The target is a DUF4325 domain-containing protein from the archaeon Candidatus Nitrosocosmicus oleophilus, and the sequence used may be just one domain of it. Its site takes in both helices and strands, with a mixture of hydrophobic and charged side chains.

Target sequence: MIAIHVIFIRDFISEDLKIKKSAATLVEKLIEDIPSNDIIIDFSNVNSITPEFVHQYLISKRKIKKEIHEVNLPSYVESIISKAQKSIKVT

Starting design, a 74-residue minibinder: NEEEDENDPSEEGRELRRLRRMIRRSGYDPDVVRTVPVREGESRSEAVLRQMRDNGIVSEGYARRLAAKEAAAQ

Structure prediction before any mutation:
Amino acid sequence: MIAIHVIFIRDFISEDLKIKKSAATLVEKLIEDIPSNDIIIDFSNVNSITPEFVHQYLISKRKIKKEIHEVNLPSYVESIISKAQKSIKVT
Amino acid sequence: NEEEDENDPSEEGRELRRLRRMIRRSGYDPDVVRTVPVREGESRSEAVLRQMRDNGIVSEGYARRLAAKEAAAQ
Repeated sequence: MIAIHVIFIRDFISEDLKIKKSAATLVEKLIEDIPSNDIIIDFSNVNSITPEFVHQYLISKRKIKKEIHEVNLPSYVESIISKAQKSIKVT
Repeated sequence: NEEEDENDPSEEGRELRRLRRMIRRSGYDPDVVRTVPVREGESRSEAVLRQMRDNGIVSEGYARRLAAKEAAAQ
């Protein structure tokens, strides 16, 4: 049976996403080991996120070959991710 | 902690038990990962979009890019 996995990032890490190491652990350990090529991360009930967390998160995503999809992103978080993605792509 | 999953002998059940052990060894609650099966006749991309819509707001641009990626893979 093929399955999709959904991760509630607040429940996995915290309502405050500040620590770069936690972003790396989520992507490079948890998500890498999940037996699926498509993972959904649900940002429901996240209180805050730092640019440092986002940058590490995106760097870690580049290290793995899975497709990660985000839902329920606050608009300010979407802006941080979009800017960081453009910066990574340009370099 | 893992009694609910011990009764699933399938390959998916074994992989879930391994995943839950890995999460616990990393210091996290293994119940933060939800597994949703792909429906019969549904593509992987369709299942992703369905789950994204069921869990929240998905931009139309994102949905279009995902559908295009699936079409290119065929």

Every structure here is computed, and so is every verdict on whether binding improves, weakens or holds; nothing is measured. Replacements are always in the binder. Each variant is built on the running best and compared with it.

## Variant 1: R44V+Q51Y

Both replacements lie in helix 3. The starting design cannot be placed reliably on the target, so R44 and Q51 have no known partners. Predicted affinity rises sharply, making this variant the running best.

V44 sits against target I4 and D38, while Y51 lies on target V6 and I40 and hydrogen bonds to D42. Hydrophobic side chains probably suit this strand surface better than arginine and glutamine, with the tyrosine hydroxyl serving its polar edge. The credit cannot be divided between the replacements.

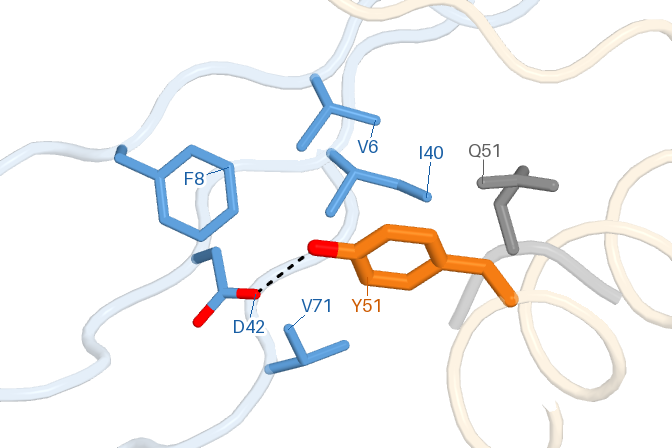
Q51Y near target V6, F8, I40, D42 and V71, with the old side chain gray, the new one orange and target residues blue. Here and below, any dashes link polar atoms that lie close in one sampled model; the text goes by what most predictions agree on, which may be fewer bonds.

## Variant 2: E12A

E12, in helix 2, rests against target I19. Computed binding drops steeply, and the replacement is discarded.

A12 finds no lasting partner and the binder shifts. Salt bridges from binder D5 and E11 to target K21 and K18 break, and binder E15 and L19 move to target P35 and I34. Glutamate's carbon stem and its charge may both help locate the helix beside these lysines.

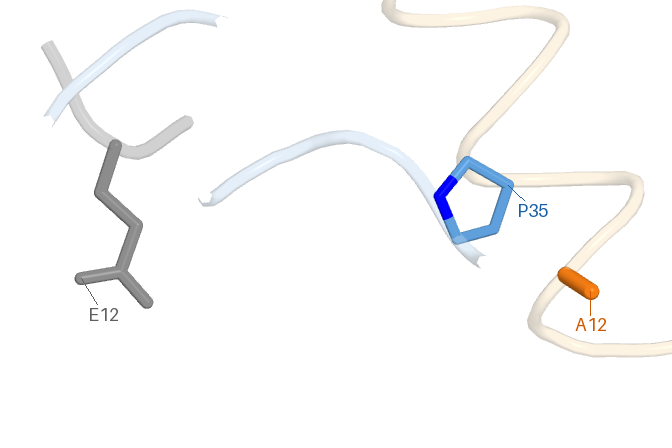
E12A with target P35, the old binder laid onto the new pose.

## Variant 3: V44A+S59A

V44 touches target I4 and D38, and S59, in a loop, hydrogen bonds to the backbone of target N72. The calculation disfavors the pair, so neither is kept.

A44 reaches only D38, and A59 has no hydroxyl to bond with. Either loss could be responsible. Also gone are the binder's N-terminal contacts, meaning those of D5, E11 and E12 with target K21, K18 and I19, respectively.

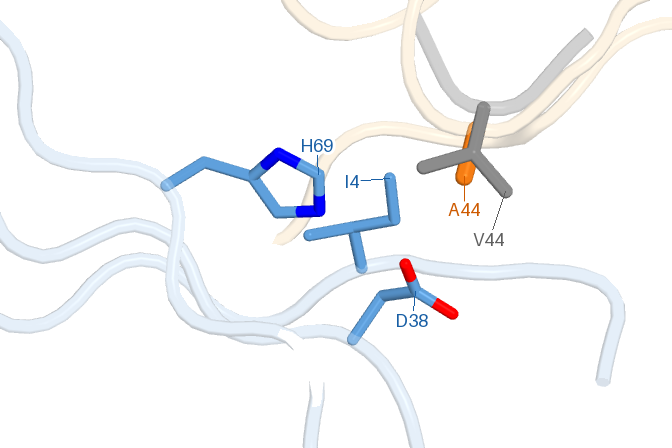
V44A with target I4, D38 and H69.

## Variant 4: D5F

D5, in helix 1, forms a salt bridge with target K21. Predicted affinity falls, and aspartate stays.

F5 makes no consistent contact, and binder E11, E12 and E15 let go of target K18, I19 and I13. The ring apparently gives up a charge pair without finding a hydrophobic surface in return.

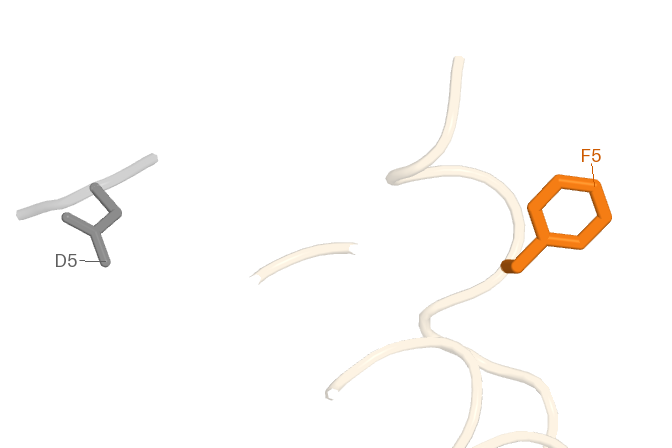
D5F, the old binder laid onto the new pose, with no target residue near enough to draw.

## Variant 5: L16M

L16, in helix 2, lies against target K21 and S22. Computed binding goes up, and M16 enters the running best.

Methionine keeps those partners and extends to target T25, so its longer, unbranched chain probably fits this surface better. Elsewhere, binder E15 and V33 gain target S22 and I7. The improvement comes even though binder R20 nears the like-charged target K21 and binder R18 loses a hydrogen bond to the target F12 backbone.

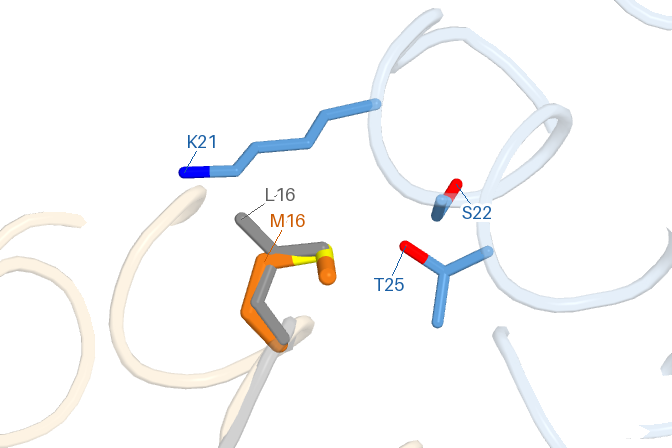
L16M with target K21, S22 and T25.

## Variant 6: S26G+V48I

S26, in helix 2, touches target F12, while V48, in helix 3, meets target I40 and H69. This combination is disfavored by the calculation and set aside.

I48 adds target I4 to its partners, but G26 loses F12. Glycine also tends to destabilize helices, which may outweigh the extra packing, although neither replacement is tested alone.

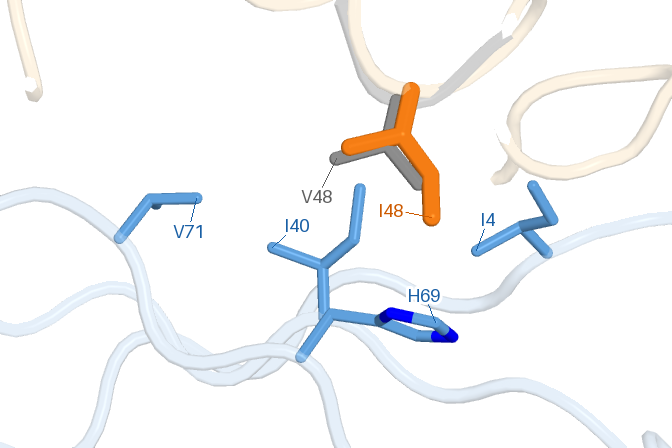
V48I with target I4, I40, H69 and V71.

## Variant 7: S59D

In the running best, S59 only grazes target V71 and N72. Predicted affinity rises, so D59 is carried forward.

Aspartate hydrogen bonds to the backbone of target N72, and binder R64 gains a salt bridge with target E78. D59 is itself close to E78, a potential repulsion. A short hydrogen-bond acceptor may steady the loop enough to offset that cost.

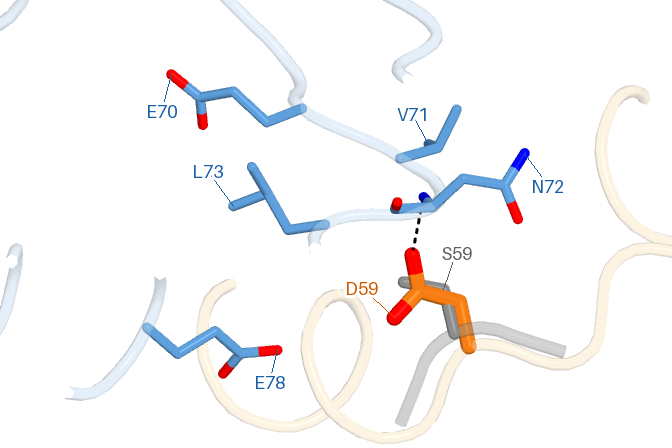
S59D with target E70, V71, N72, L73 and E78.

## Variant 8: L19N

L19, in helix 2, nestles among target F12, I13, S22 and T25. Computed binding goes down, and leucine is retained.

N19 keeps F12 and hydrogen bonds to S22, but gives up I13 and T25. Binder M16 also loses target S22 and T25. The new hydrogen bond seems a poor exchange for leucine's nonpolar fit.

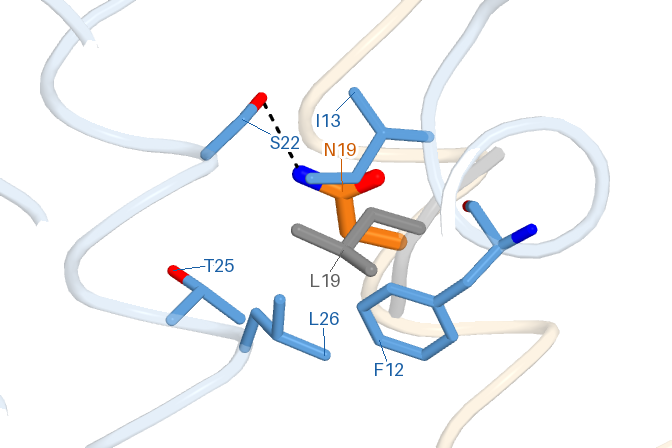
L19N with target F12, I13, S22, T25 and L26.

## Variant 9: R18K+R34E

R18, in helix 2, hydrogen bonds to the backbone of target D11. R34, in the binder's strand, pairs backbone to backbone with target V6. The calculation strongly disfavors the variant, which is dropped.

The binder no longer has a dependable placement, so new contacts cannot be read. Lysine offers fewer hydrogen-bond donors than arginine, and glutamate reverses the charge at 34, though it could in principle keep the backbone pairing. Either replacement, or both, may be at fault.

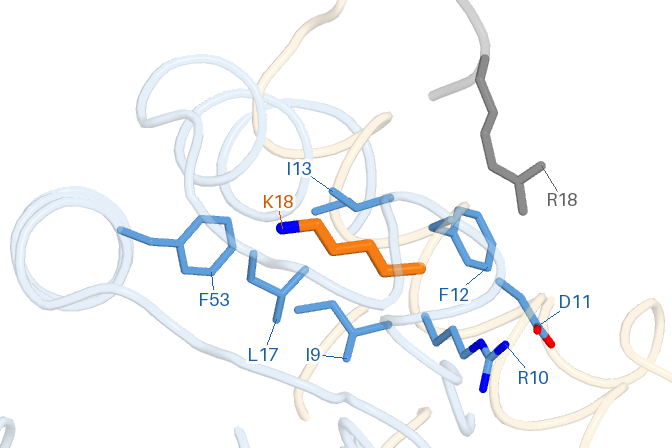
R18K with target I9, R10, D11, F12, I13, L17 and F53, the variant laid onto the earlier design's pose.

## Variant 10: V32L

V32, in the loop before the strand, leans on target F12. The replacement is favored by the calculation and joins the running best.

L32 touches the same ring, and binder R18 regains its hydrogen bond to the F12 backbone, while binder V33 and T35 lose target F12 and H5. Leucine's extra reach may seat the ring better, but the contacts alone do not settle the reason.

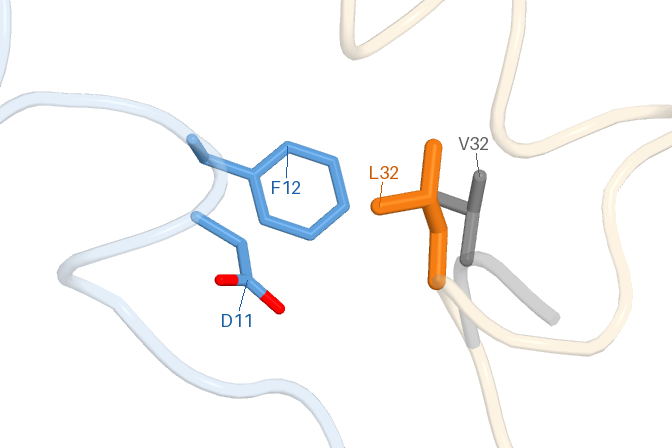
V32L with target D11 and F12.

## Variant 11: L19W

L19 again starts among target F12, I13, S22 and T25. Predicted affinity falls a long way, and the running best stands.

W19 ends up against target D33, I34 and P35, hydrogen bonding to the L30 backbone, and the N-terminal contacts disappear. Tryptophan is probably too bulky for leucine's place and displaces the helix. Together with L19N, this suggests that both size and hydrophobicity matter here.

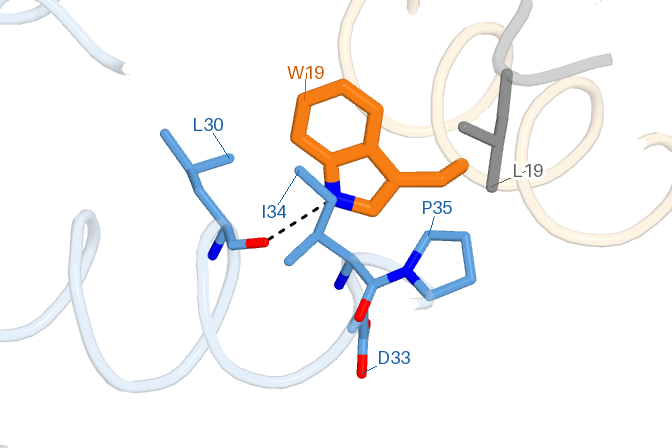
L19W with target L30, D33, I34 and P35, the old binder laid onto the new pose.

## Variant 12: Y62V

Y62, in helix 4, lies across target H69 and V71 and hydrogen bonds to H69. With valine, computed binding goes down, so tyrosine remains.

V62 touches only V71. Lacking both ring and hydroxyl, it likely cannot span the hydrophobic and polar parts of this patch.

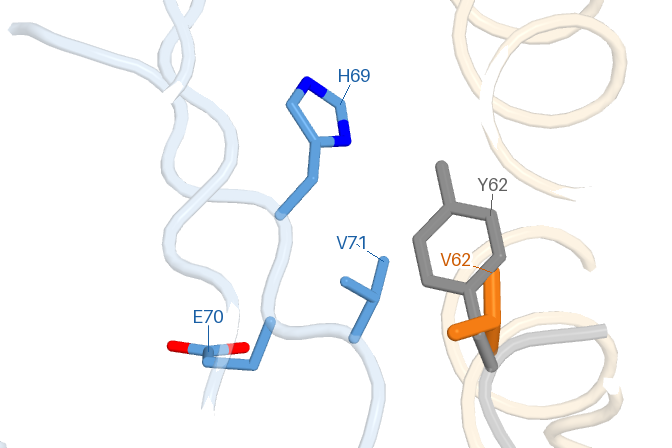
Y62V with target H69, E70 and V71.

## Variant 13: D59Y

D59 hydrogen bonds to the target N72 backbone, close to target E78. The variant is heavily disfavored by the calculation and goes no further.

Y59 holds no stable contact, and binder Y62 loses target V71. Removing the like-charge pairing evidently does not compensate. The results at 59 fit a preference for a small polar group able to reach the backbone, which neither alanine nor tyrosine provides.

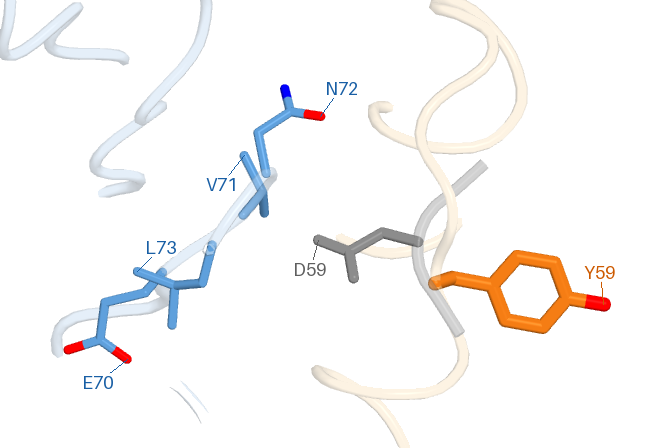
D59Y with target E70, V71, N72 and L73.

## Variant 14: I23L+K69R

I23, in helix 2, contacts target L30, and K69, in helix 4, forms a salt bridge with target E67. Predicted affinity drops sharply, and both replacements are left behind.

R69 keeps the salt bridge and adds a hydrogen bond to target H69. L23, however, switches to target F12, binder L19 moves to target H5 and I34, and the N-terminal contacts vanish. The rearrangement of helix 2 casts suspicion on I23L, but no variant isolates it.

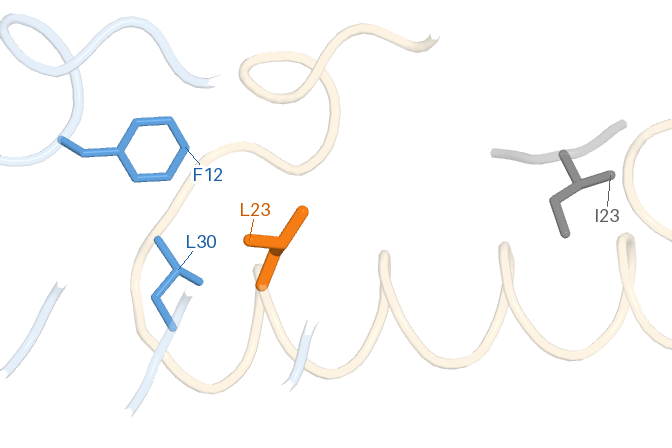
I23L with target F12 and L30, the old binder laid onto the new pose.

## Variant 15: P37M+R65Q

P37, in the strand, just brushes target I2 and A3. R65, in helix 4, hydrogen bonds to the target E70 backbone and forms a salt bridge with target E78. Computed binding declines greatly, so the pair is not adopted.

M37 gains packing against target M1 and A3, but Q65 merely skims target E70 and L73, and the N-terminal contacts are lost. Removing a positive charge from this acidic patch is a plausible cause, as is losing proline's backbone rigidity.

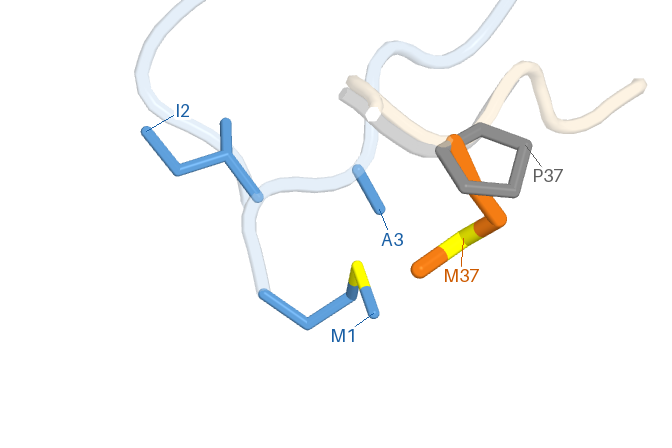
P37M with target M1, I2 and A3.

## Variant 16: L32M

L32 rests on target F12. The calculation disfavors methionine by a wide margin, and leucine stays.

M32 touches target D11 instead, binder Y28 moves onto F12, and the N-terminal contacts break. Since both valine and leucine hold the ring, a compact, branched side chain may suit this position better than a flexible one.

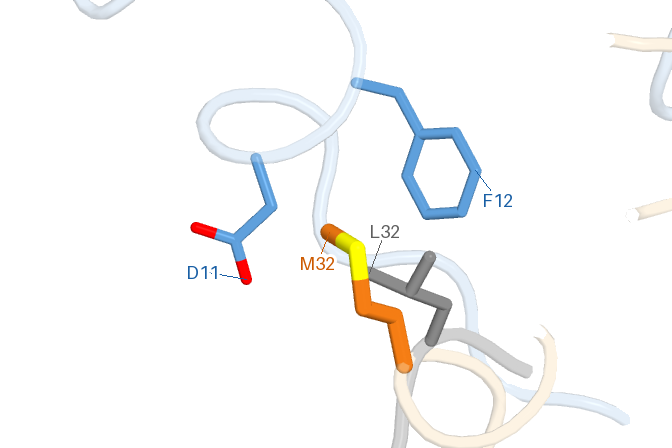
L32M with target D11 and F12.

## Variant 17: T35Y

T35, in the strand, makes only glancing contact with target A3, I4 and H5. Predicted affinity falls steeply, and the replacement is rejected.

Y35 settles against A3, while binder L19 and M22 move to target I34 and D33 and the N-terminal contacts are lost. The large ring may disturb how helix 2 sits, though its local contact does not explain the shift.

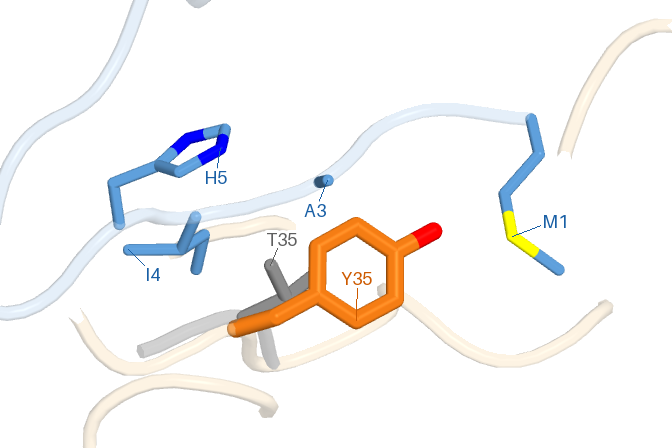
T35Y with target M1, A3, I4 and H5.

## The resulting design

The overall best is variant 10, carrying L16M+V32L+R44V+Q51Y+S59D. Its interface is modelled with confidence, and the calculation favors it far above the start.

Final sequence: NEEEDENDPSEEGREMRRLRRMIRRSGYDPDLVRTVPVREGESVSEAVLRYMRDNGIVDEGYARRLAAKEAAAQ

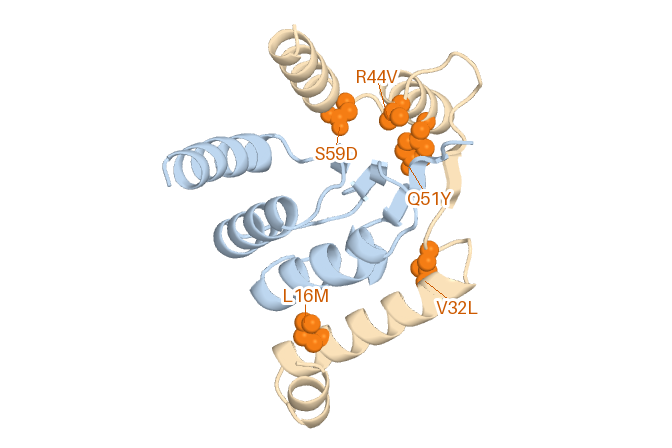
The final complex, with the target pale blue, the binder pale orange and side chains that differ from the start as orange spheres.

## What the predictions favor

The modelled interface centers on a binder strand, with R34, V36 and V38 pairing through their backbones with target V6, I4 and I2. Beside it, the predictions favor a small hydrophobic residue at binder 44 together with tyrosine at 51, covering target I4, V6 and I40 and bonding to D42.

On the target's helical side, they favor nonpolar binder side chains of well-matched shape: methionine at 16 reaching target T25, and leucines at 19 and 32 against target F12. Acidic binder residues D5, E11 and E12 suit the region of target K18, I19 and K21.

At the other end, the preference is for tyrosine at binder 62 over target H69 and V71, and aspartate at 59 for the target N72 backbone. Binder R64, R65 and K69 complement target E78 and E67, though their individual contributions are untested.

The predictions argue against bulky aromatics at binder 5, 19, 35 and 59, asparagine at 19, methionine at 32, and trimming 12 or 62. Even mild replacements deserve a check of the whole interface, because a new local contact often accompanies the loss of the N-terminal contacts.